The binder covers a surface of an HTH hxlR-type domain-containing protein from bacteria that runs from two loops, one bearing a tryptophan and the other a pair of prolines, across a hydrophobic helical patch to a helix rich in basic residues.

Target sequence: MALKMRKNLSPKPPQPCSLTQCMKVISGAWAPNVIWSLRAGPRRFNELKADIPPVSGKVLSQRLSELEGRGILLRHVRPTSPPSVEYELTDLGQDLVPALEAIVEVGHKLKERRDFQKAAEAAE

Starting design, a two-helix minibinder of 65 residues: PPLTPEAREVLEALVEFLTNYIREMKEDFENMRADGDATERSTRSYERQMAGVKELLADARLLLA

In silico complex, binder last:
């Protein structure tokens, strides 16, 4: 009697955001940079622009609105004189920070493989 | 070694993401440049970031080949 390969009878995992859905959440030029800039705490609009030198004010405003609509960040009016507007990650937005860190780590590993391959080829 | 189906799916998603991301970065910064709003600092930052994402896209495509 031949043993059959184990069928996948495991319970379904929790429904995580699919990779495609996760990438849609962080899509749009500079969107990951905005999330990254906010990881340590709230920032004002011009502080975000300074953190992301290439971003235009128009695109930054668009990304902030989109990320707010996606539930990734909140816009706060602070009771200062004059009143100031700050942006802050939600709990969901904070949960994305480790995902961004993981993506950065993969990119680092890919670069190491390329550098190793270049070194090996040069040694020939 | 050959890619697993799972790894291939991740790399294909990454390629699509980076392709769209590069296009949008370029559109944004070219509009800033055309408007005269680009600085030397922002241009250097843009070029460095664009080079990095293009290199990552090229790496991802090589792995899919």
């Amino acid at each position: 009697m031949a043993l059959k390969m184990r069928k996948n009878l495991s319970p379904k995992p929790p429904q995580p955001c699919s990779l495609t859905q996760c990438m849609k959440v962080i899509s749009g030029a500079w969107a990951p940079n905005v999330i990254w800039s906010l990881r340590a705490g709230p920032r004002r609009f011009n502080e975000l622009k300074a953190d992301i030198p290439p971003v235009s004010g128009k695109v930054l405003s668009q990304r902030l609105s989109e990320l707010e609509g996606r539930g990734i960040l909140l816009r706060h009016v602070r009771p200062t004189s004059p009143p100031s507007v700050e942006y802050e990650l939600t709990d969901l937005g904070q949960d994305l920070v480790p995902a961004l860190e993981a993506i950065v780590e993969v990119g680092h590993k890919l670069k190491e493989r390329r550098d190793f391959q270049k070194a090996a080829e040069a040694a020939e | 070694p050959p890619l697993t189906p799972e790894a291939r799916e991740v790399l294909e998603a990454l390629v699509e993401f980076l392709t769209n991301y590069i296009r949008e970065m370029k559109e944004d910064f070219e509009n800033m440049r055309a408007d005269g709003d680009a600085t030397e600092r922002s241009t250097r930052s843009y070029e460095r970031q664009m080079a990095g994402v293009k290199e990552l896209l090229a790496d991802a495509r090589l792995l899919l080949a």

Structures and effects on binding alike are computed, not measured, and rest on a model's assessment of the interface. Each variant is built on and compared with the incumbent, the best design so far.

Variant 1 combines M32K and L63A, for a large predicted gain. In the binder's first helix, Met32 rests against target Ser56, whereas Lys32 hydrogen-bonds to the backbone of target Pro53 and Val55 and contacts Pro54; its amine probably suits the loop's exposed carbonyls. In the second helix, Ala63 gives up most of the leucine's contact with target Leu110, and binder Pro1 gains a backbone hydrogen bond to target Arg113. Neither substitution can be credited alone, and both are carried forward.

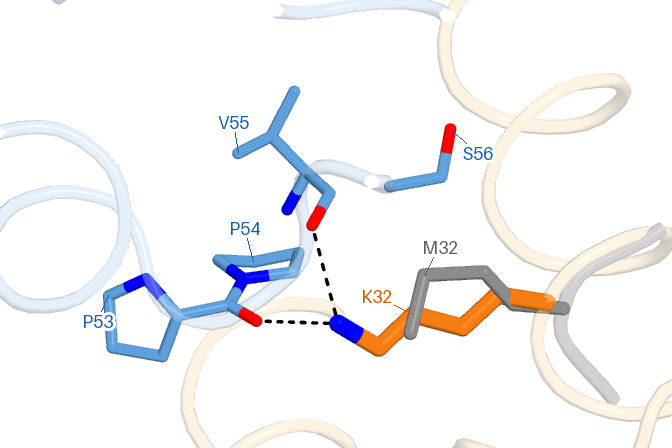
M32K beside target Pro53, Pro54, Val55 and Ser56, with the old side chain gray, the new one orange and target residues blue. Only one of the repeated predictions is pictured each time, with dashes for its possible hydrogen bonds; some don't hold up in repeat predictions, and the text doesn't count them.

Variant 2, with E9L and D28Q, is predicted to be strongly deleterious. In the incumbent, Glu9 lies against target Leu19, while Asp28 hydrogen-bonds to target Trp30 and to both the side chain and backbone of Ser56, and touches Val59. The variant cannot be placed reliably on the target, so its contacts are unknown; a longer, neutral glutamine may fit these donors poorly.

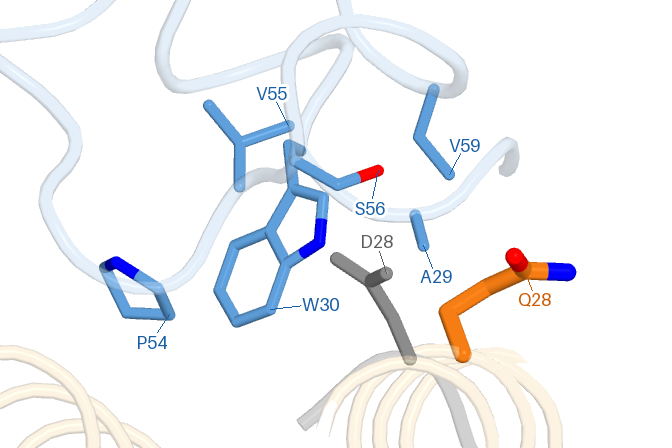
D28Q with target Trp30, Ser56 and Val59.

For P1A and D28L, in variant 3, the predicted effect is strongly negative. Again no dependable binding mode emerges. Leucine's side chain cannot replace the hydrogen bonds of binder Asp28, although the change at Pro1, the partner of target Arg113, may contribute.

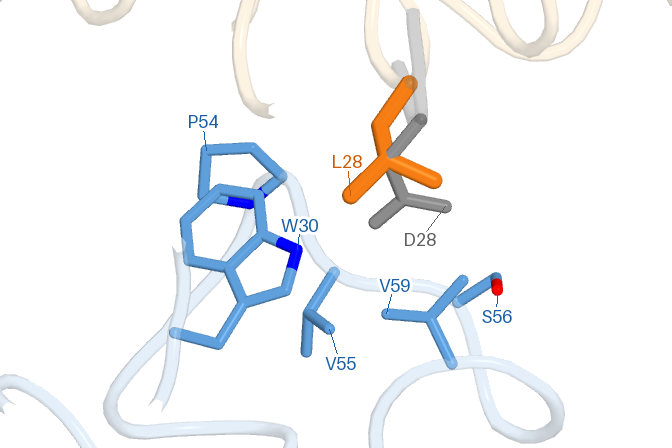
D28L near target Trp30, Val55 and Ser56.

Variant 4 carries L56M alone and is computed to be favorable. On the binder's second helix, Leu56 only grazes target Gly107 and Leu110, whereas Met56 settles against Gly107. Glycine leaves the helix surface open, and the longer, flexible methionine plausibly reaches it better. This variant becomes the incumbent.

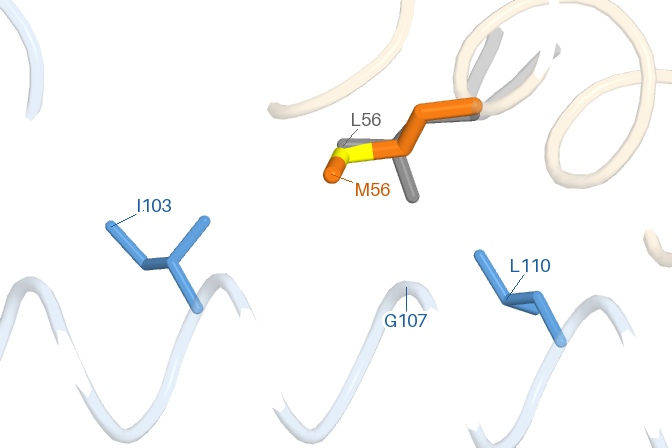
L56M with target Ile103, Gly107 and Leu110.

K32Y, in variant 5, gives a predicted loss. Tyrosine leans on target Ser56 in place of the lysine's hydrogen bonds to the loop backbone, and binder Asp28 loses its bond to the Ser56 backbone. The ring appears to disturb the neighboring polar network.

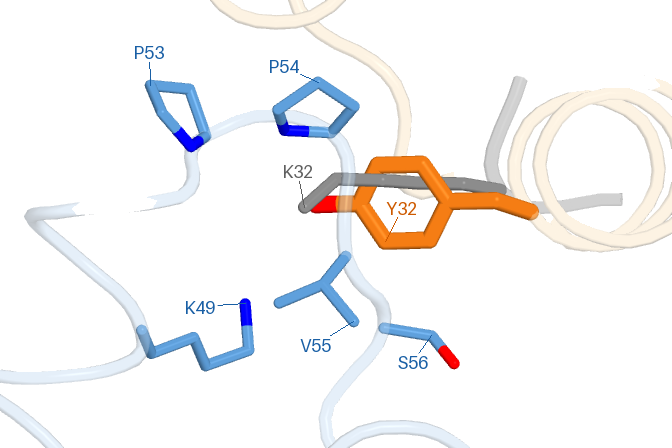
K32Y beside the target loop from Pro53 to Ser56.

Variant 6 pairs L3V with F17Q and is predicted to be harmful. Binder position 3 stays marginal to target Arg113. Phe17 covers target Met23, Ile26 and Ser27, but Gln17 retains only Met23, and several packing contacts elsewhere lapse. Poorer coverage of this largely nonpolar patch is the likelier cause, despite a new salt bridge from binder Glu24 to target Arg63.

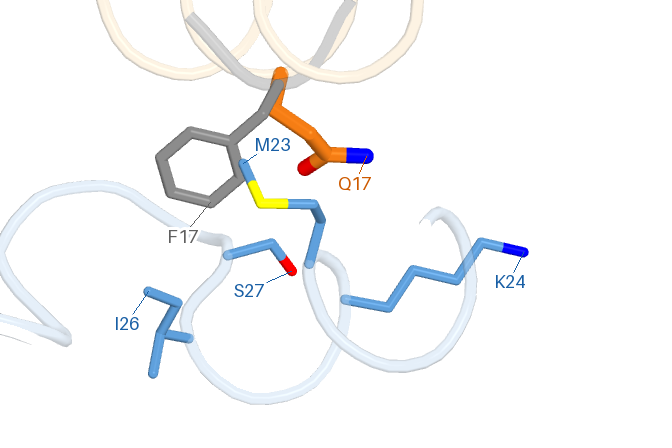
F17Q with target Met23, Ile26 and Ser27.

Y21R and D59S together, in variant 7, are computed to be highly unfavorable. Arg21 keeps the tyrosine's contact with target Pro32 and hydrogen bond to Asn33, but loses Gly28, Ala29 and the bond to the Trp30 backbone. Ser59 still meets target Leu110 but forfeits the salt bridge to Arg114. Either loss could matter.

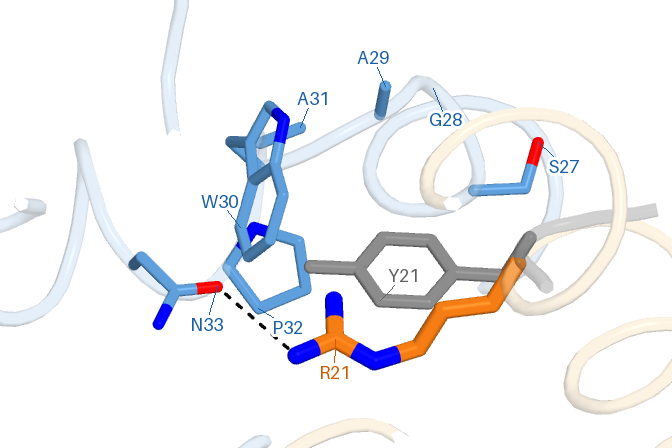
Y21R along the target segment from Ser27 to Asn33.

Variant 8, E55T, is predicted to be neutral. Binder Glu55 forms salt bridges with target Lys111 and Arg114, while threonine scarcely reaches Arg114. These ion pairs seem dispensable, perhaps because water competes for them. The incumbent is retained.

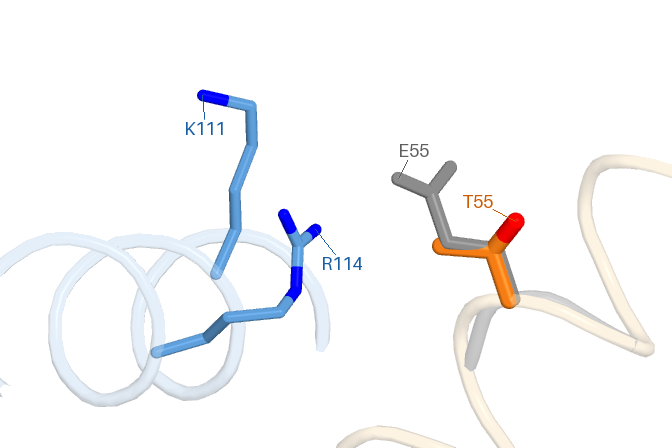
E55T opposite target Lys111 and Arg114.

With E24M, variant 9 shows a large predicted loss. Methionine lies against target Gly28 and Ala29 but lacks the glutamate's hydrogen bond to the Ala29 backbone, and binder Lys32 loses contact with target Pro54. This single substitution suggests that nonpolar contact cannot replace a hydrogen-bond acceptor here.

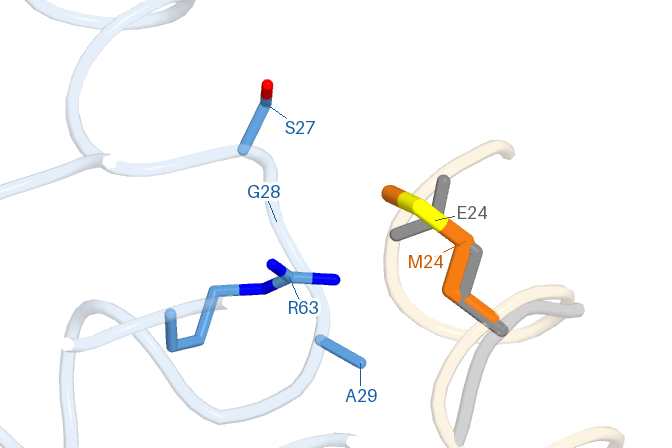
E24M with target Gly28, Ala29 and Arg63.

Variant 10 introduces E55D and L62E, and the predicted effect is negative. The shorter Asp55 has no persistent partner, and Glu62 contacts target Arg114 as leucine does, without forming a salt bridge. Binder Pro1 loses its hydrogen bond, while Glu24 pairs with target Arg63. Since threonine is tolerated at position 55, the lost ion pairs are an insufficient explanation; aspartate's low helix propensity or the removal of leucine may count.

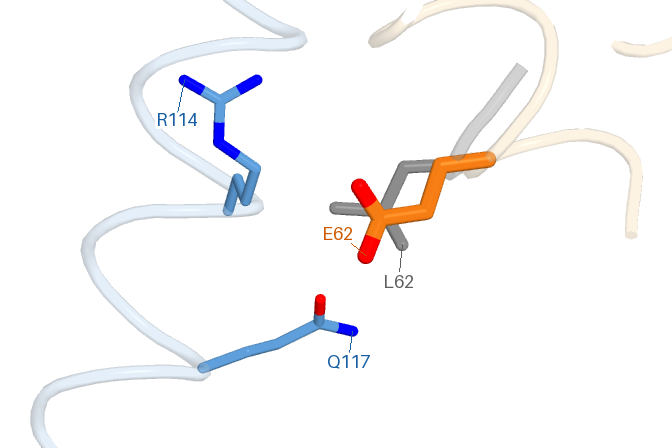
L62E beside target Arg114 and Gln117.

In variant 11, V10F and D28G are predicted to be very harmful. Phe10 keeps the valine's contact with target Leu19 and adds Val106, but binder Gly28 loses the hydrogen bonds to target Trp30 and Ser56 and only brushes Val59. The added packing apparently cannot compensate, and glycine may also loosen the helix.

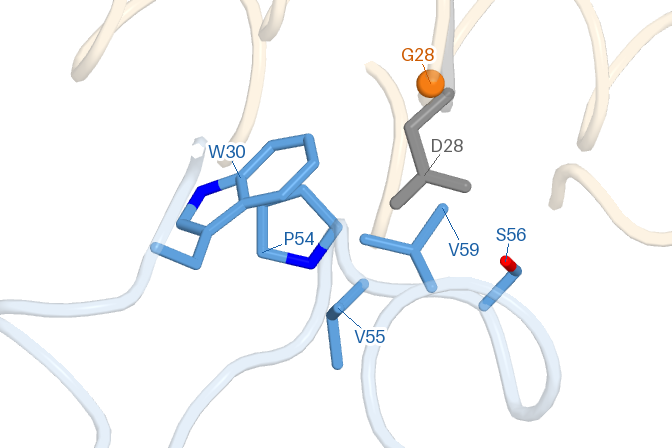
D28G with target Trp30, Ser56 and Val59.

Variant 12 joins L3R to D28N, with a strongly negative predicted effect. The complex is too uncertain to assign contacts. Binder Leu3 is peripheral in the incumbent, so suspicion falls on position 28, where asparagine preserves size but removes the charge.

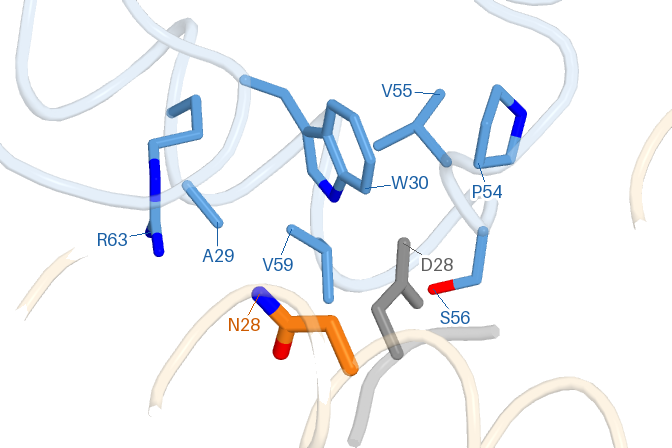
D28N near target Trp30, Ser56, Val59 and Arg63.

D28Y with A60V, variant 13, is computed to be highly unfavorable. It too lacks a reliable placement. Binder Ala60 only skims target Leu110 in the incumbent, whereas a tyrosine at position 28 probably cannot fit where aspartate links target Trp30 and Ser56.

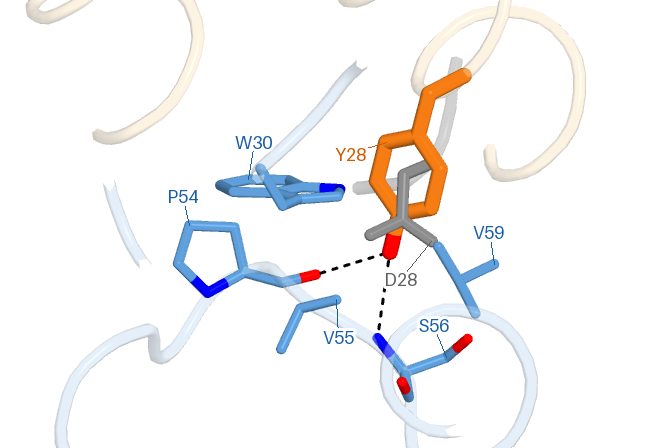
D28Y with target Trp30, Pro54 and Ser56.

Variant 14, E55Y, is predicted to be deleterious. Tyrosine trades the salt bridges for packing against target Arg114, while binder Ala13 and Lys32 lose contact with target Leu19 and Pro54, respectively. Given the neutral threonine, the bulky ring may be shifting the binder.

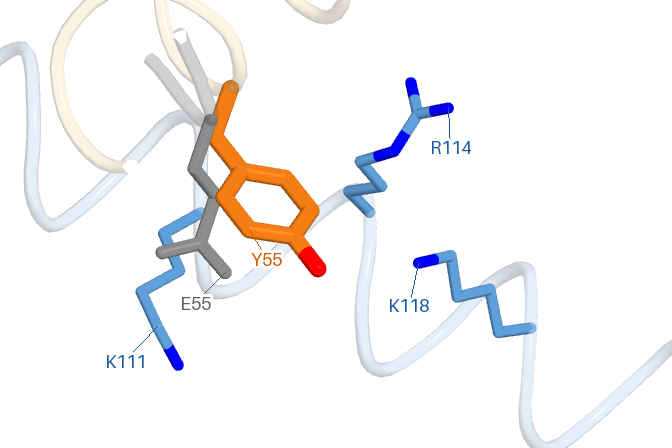
E55Y opposite target Lys111, Arg114 and Lys118.

F17I and A60T give variant 15 a predicted loss. Ile17 holds target Met23 and Ser27 but misses Ile26, and position 60 remains marginal to target Leu110. Several other contacts rearrange, including loss of the binder's Pro1 hydrogen bond. Hydrophobicity without the ring's reach may be insufficient at position 17, though the β-branched threonine could also strain its helix.

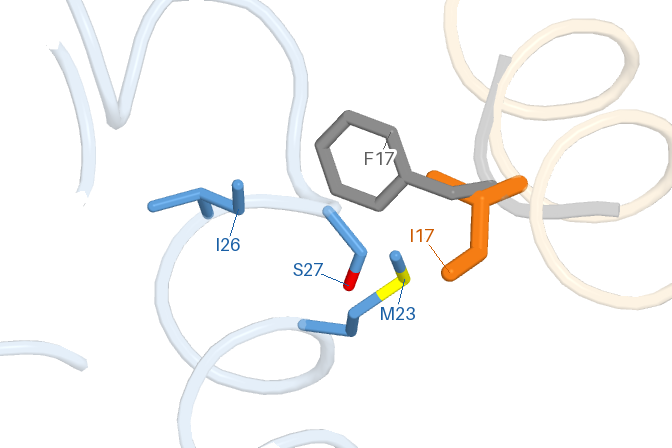
F17I with target Met23, Ile26 and Ser27.

Variant 16, bearing P1W and A63V, is computed to be unfavorable. Trp1 preserves the backbone hydrogen bond to target Arg113, and Val63 engages target Leu110 and Arg113 more fully than alanine. The contacts do not account for the result.

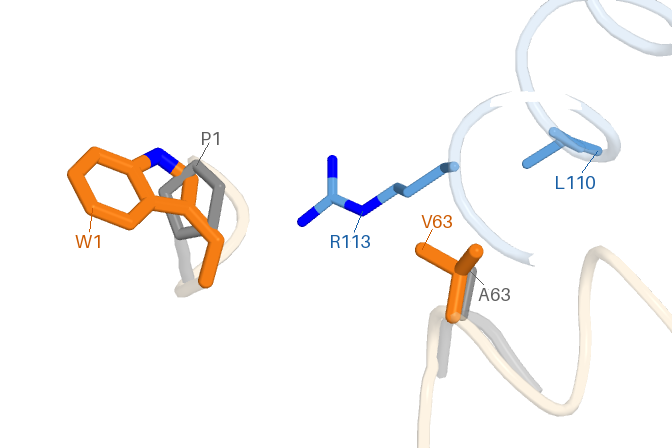
A63V and P1W beside target Leu110 and Arg113.

For variant 17, M25A and Q49I, the predicted effect is strongly positive. Ala25 maintains the methionine's contact with target Trp30, while Ile49 exchanges the glutamine's hydrogen bond to target Asn33 for packing against Trp30 and Pro54. The smaller residue may make room for isoleucine against these nonpolar rings, but the contributions are not separated. Elsewhere, binder Ala13 moves from target Leu19 to Thr20, binder Leu14 and Phe17 gain target Met23 and Pro32, respectively, and binder Tyr21 loses target Gly28 and its bond to the Trp30 backbone. Both substitutions enter the incumbent.

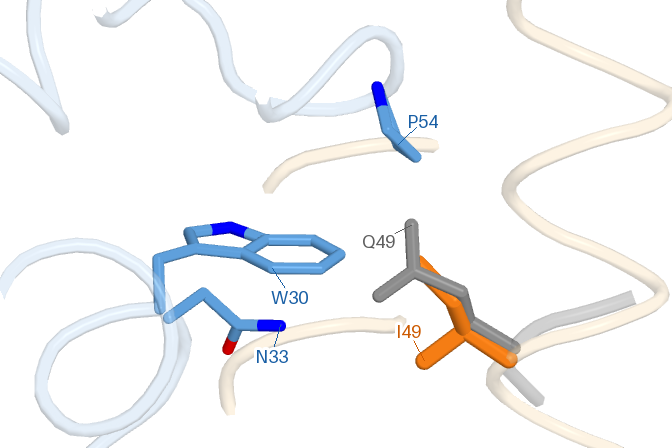
Q49I with target Trp30, Asn33 and Pro54.

Variant 18 carries D59W and is predicted to be harmful. Tryptophan keeps contact with target Leu110 and Arg114 and adds Lys111, and binder Arg41 gains target Pro53, but the aspartate's salt bridge to Arg114 disappears. Charge appears to suit this basic site better than bulk.

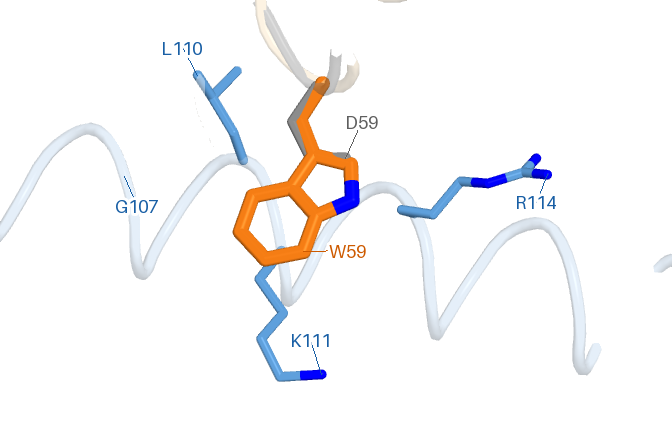
D59W near target Leu110, Lys111 and Arg114.

The best design overall is variant 17, which carries M25A, M32K, Q49I, L56M and L63A. Its interface is confidently modelled, with a large predicted gain over the start.

Final sequence: PPLTPEAREVLEALVEFLTNYIREAKEDFENKRADGDATERSTRSYERIMAGVKEMLADARLALA

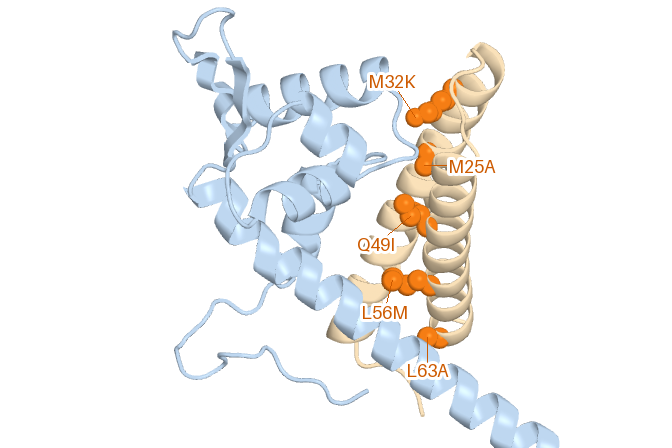
The final complex, with the target pale blue, the binder pale orange and side chains that differ from the start as orange spheres.

The predictions favor a binder that meets the target's loops with precisely placed polar groups: Glu24 for the target's Ala29 backbone, Asp28 for its Trp30 and Ser56, and Lys32 for its Pro53 and Val55 backbone. Every variant lacking Asp28 shows a large predicted loss, although each carries a second substitution. Around these, they favor aromatic Phe17 on the target's Met23 and Ile26, Tyr21 at its Pro32 and Asn33, and a small Ala25 paired with a hydrophobic Ile49 at its Trp30. Along the basic helix, they favor flexible Met56 against target Gly107 and acidic Asp59 beside target Arg114, while the charge at binder position 55 appears optional. They disfavor large aromatics at binder positions 32, 55 and 59, smaller side chains at 17, and any trade of the hydrogen bonds at 24, 28 or 32 for nonpolar contact.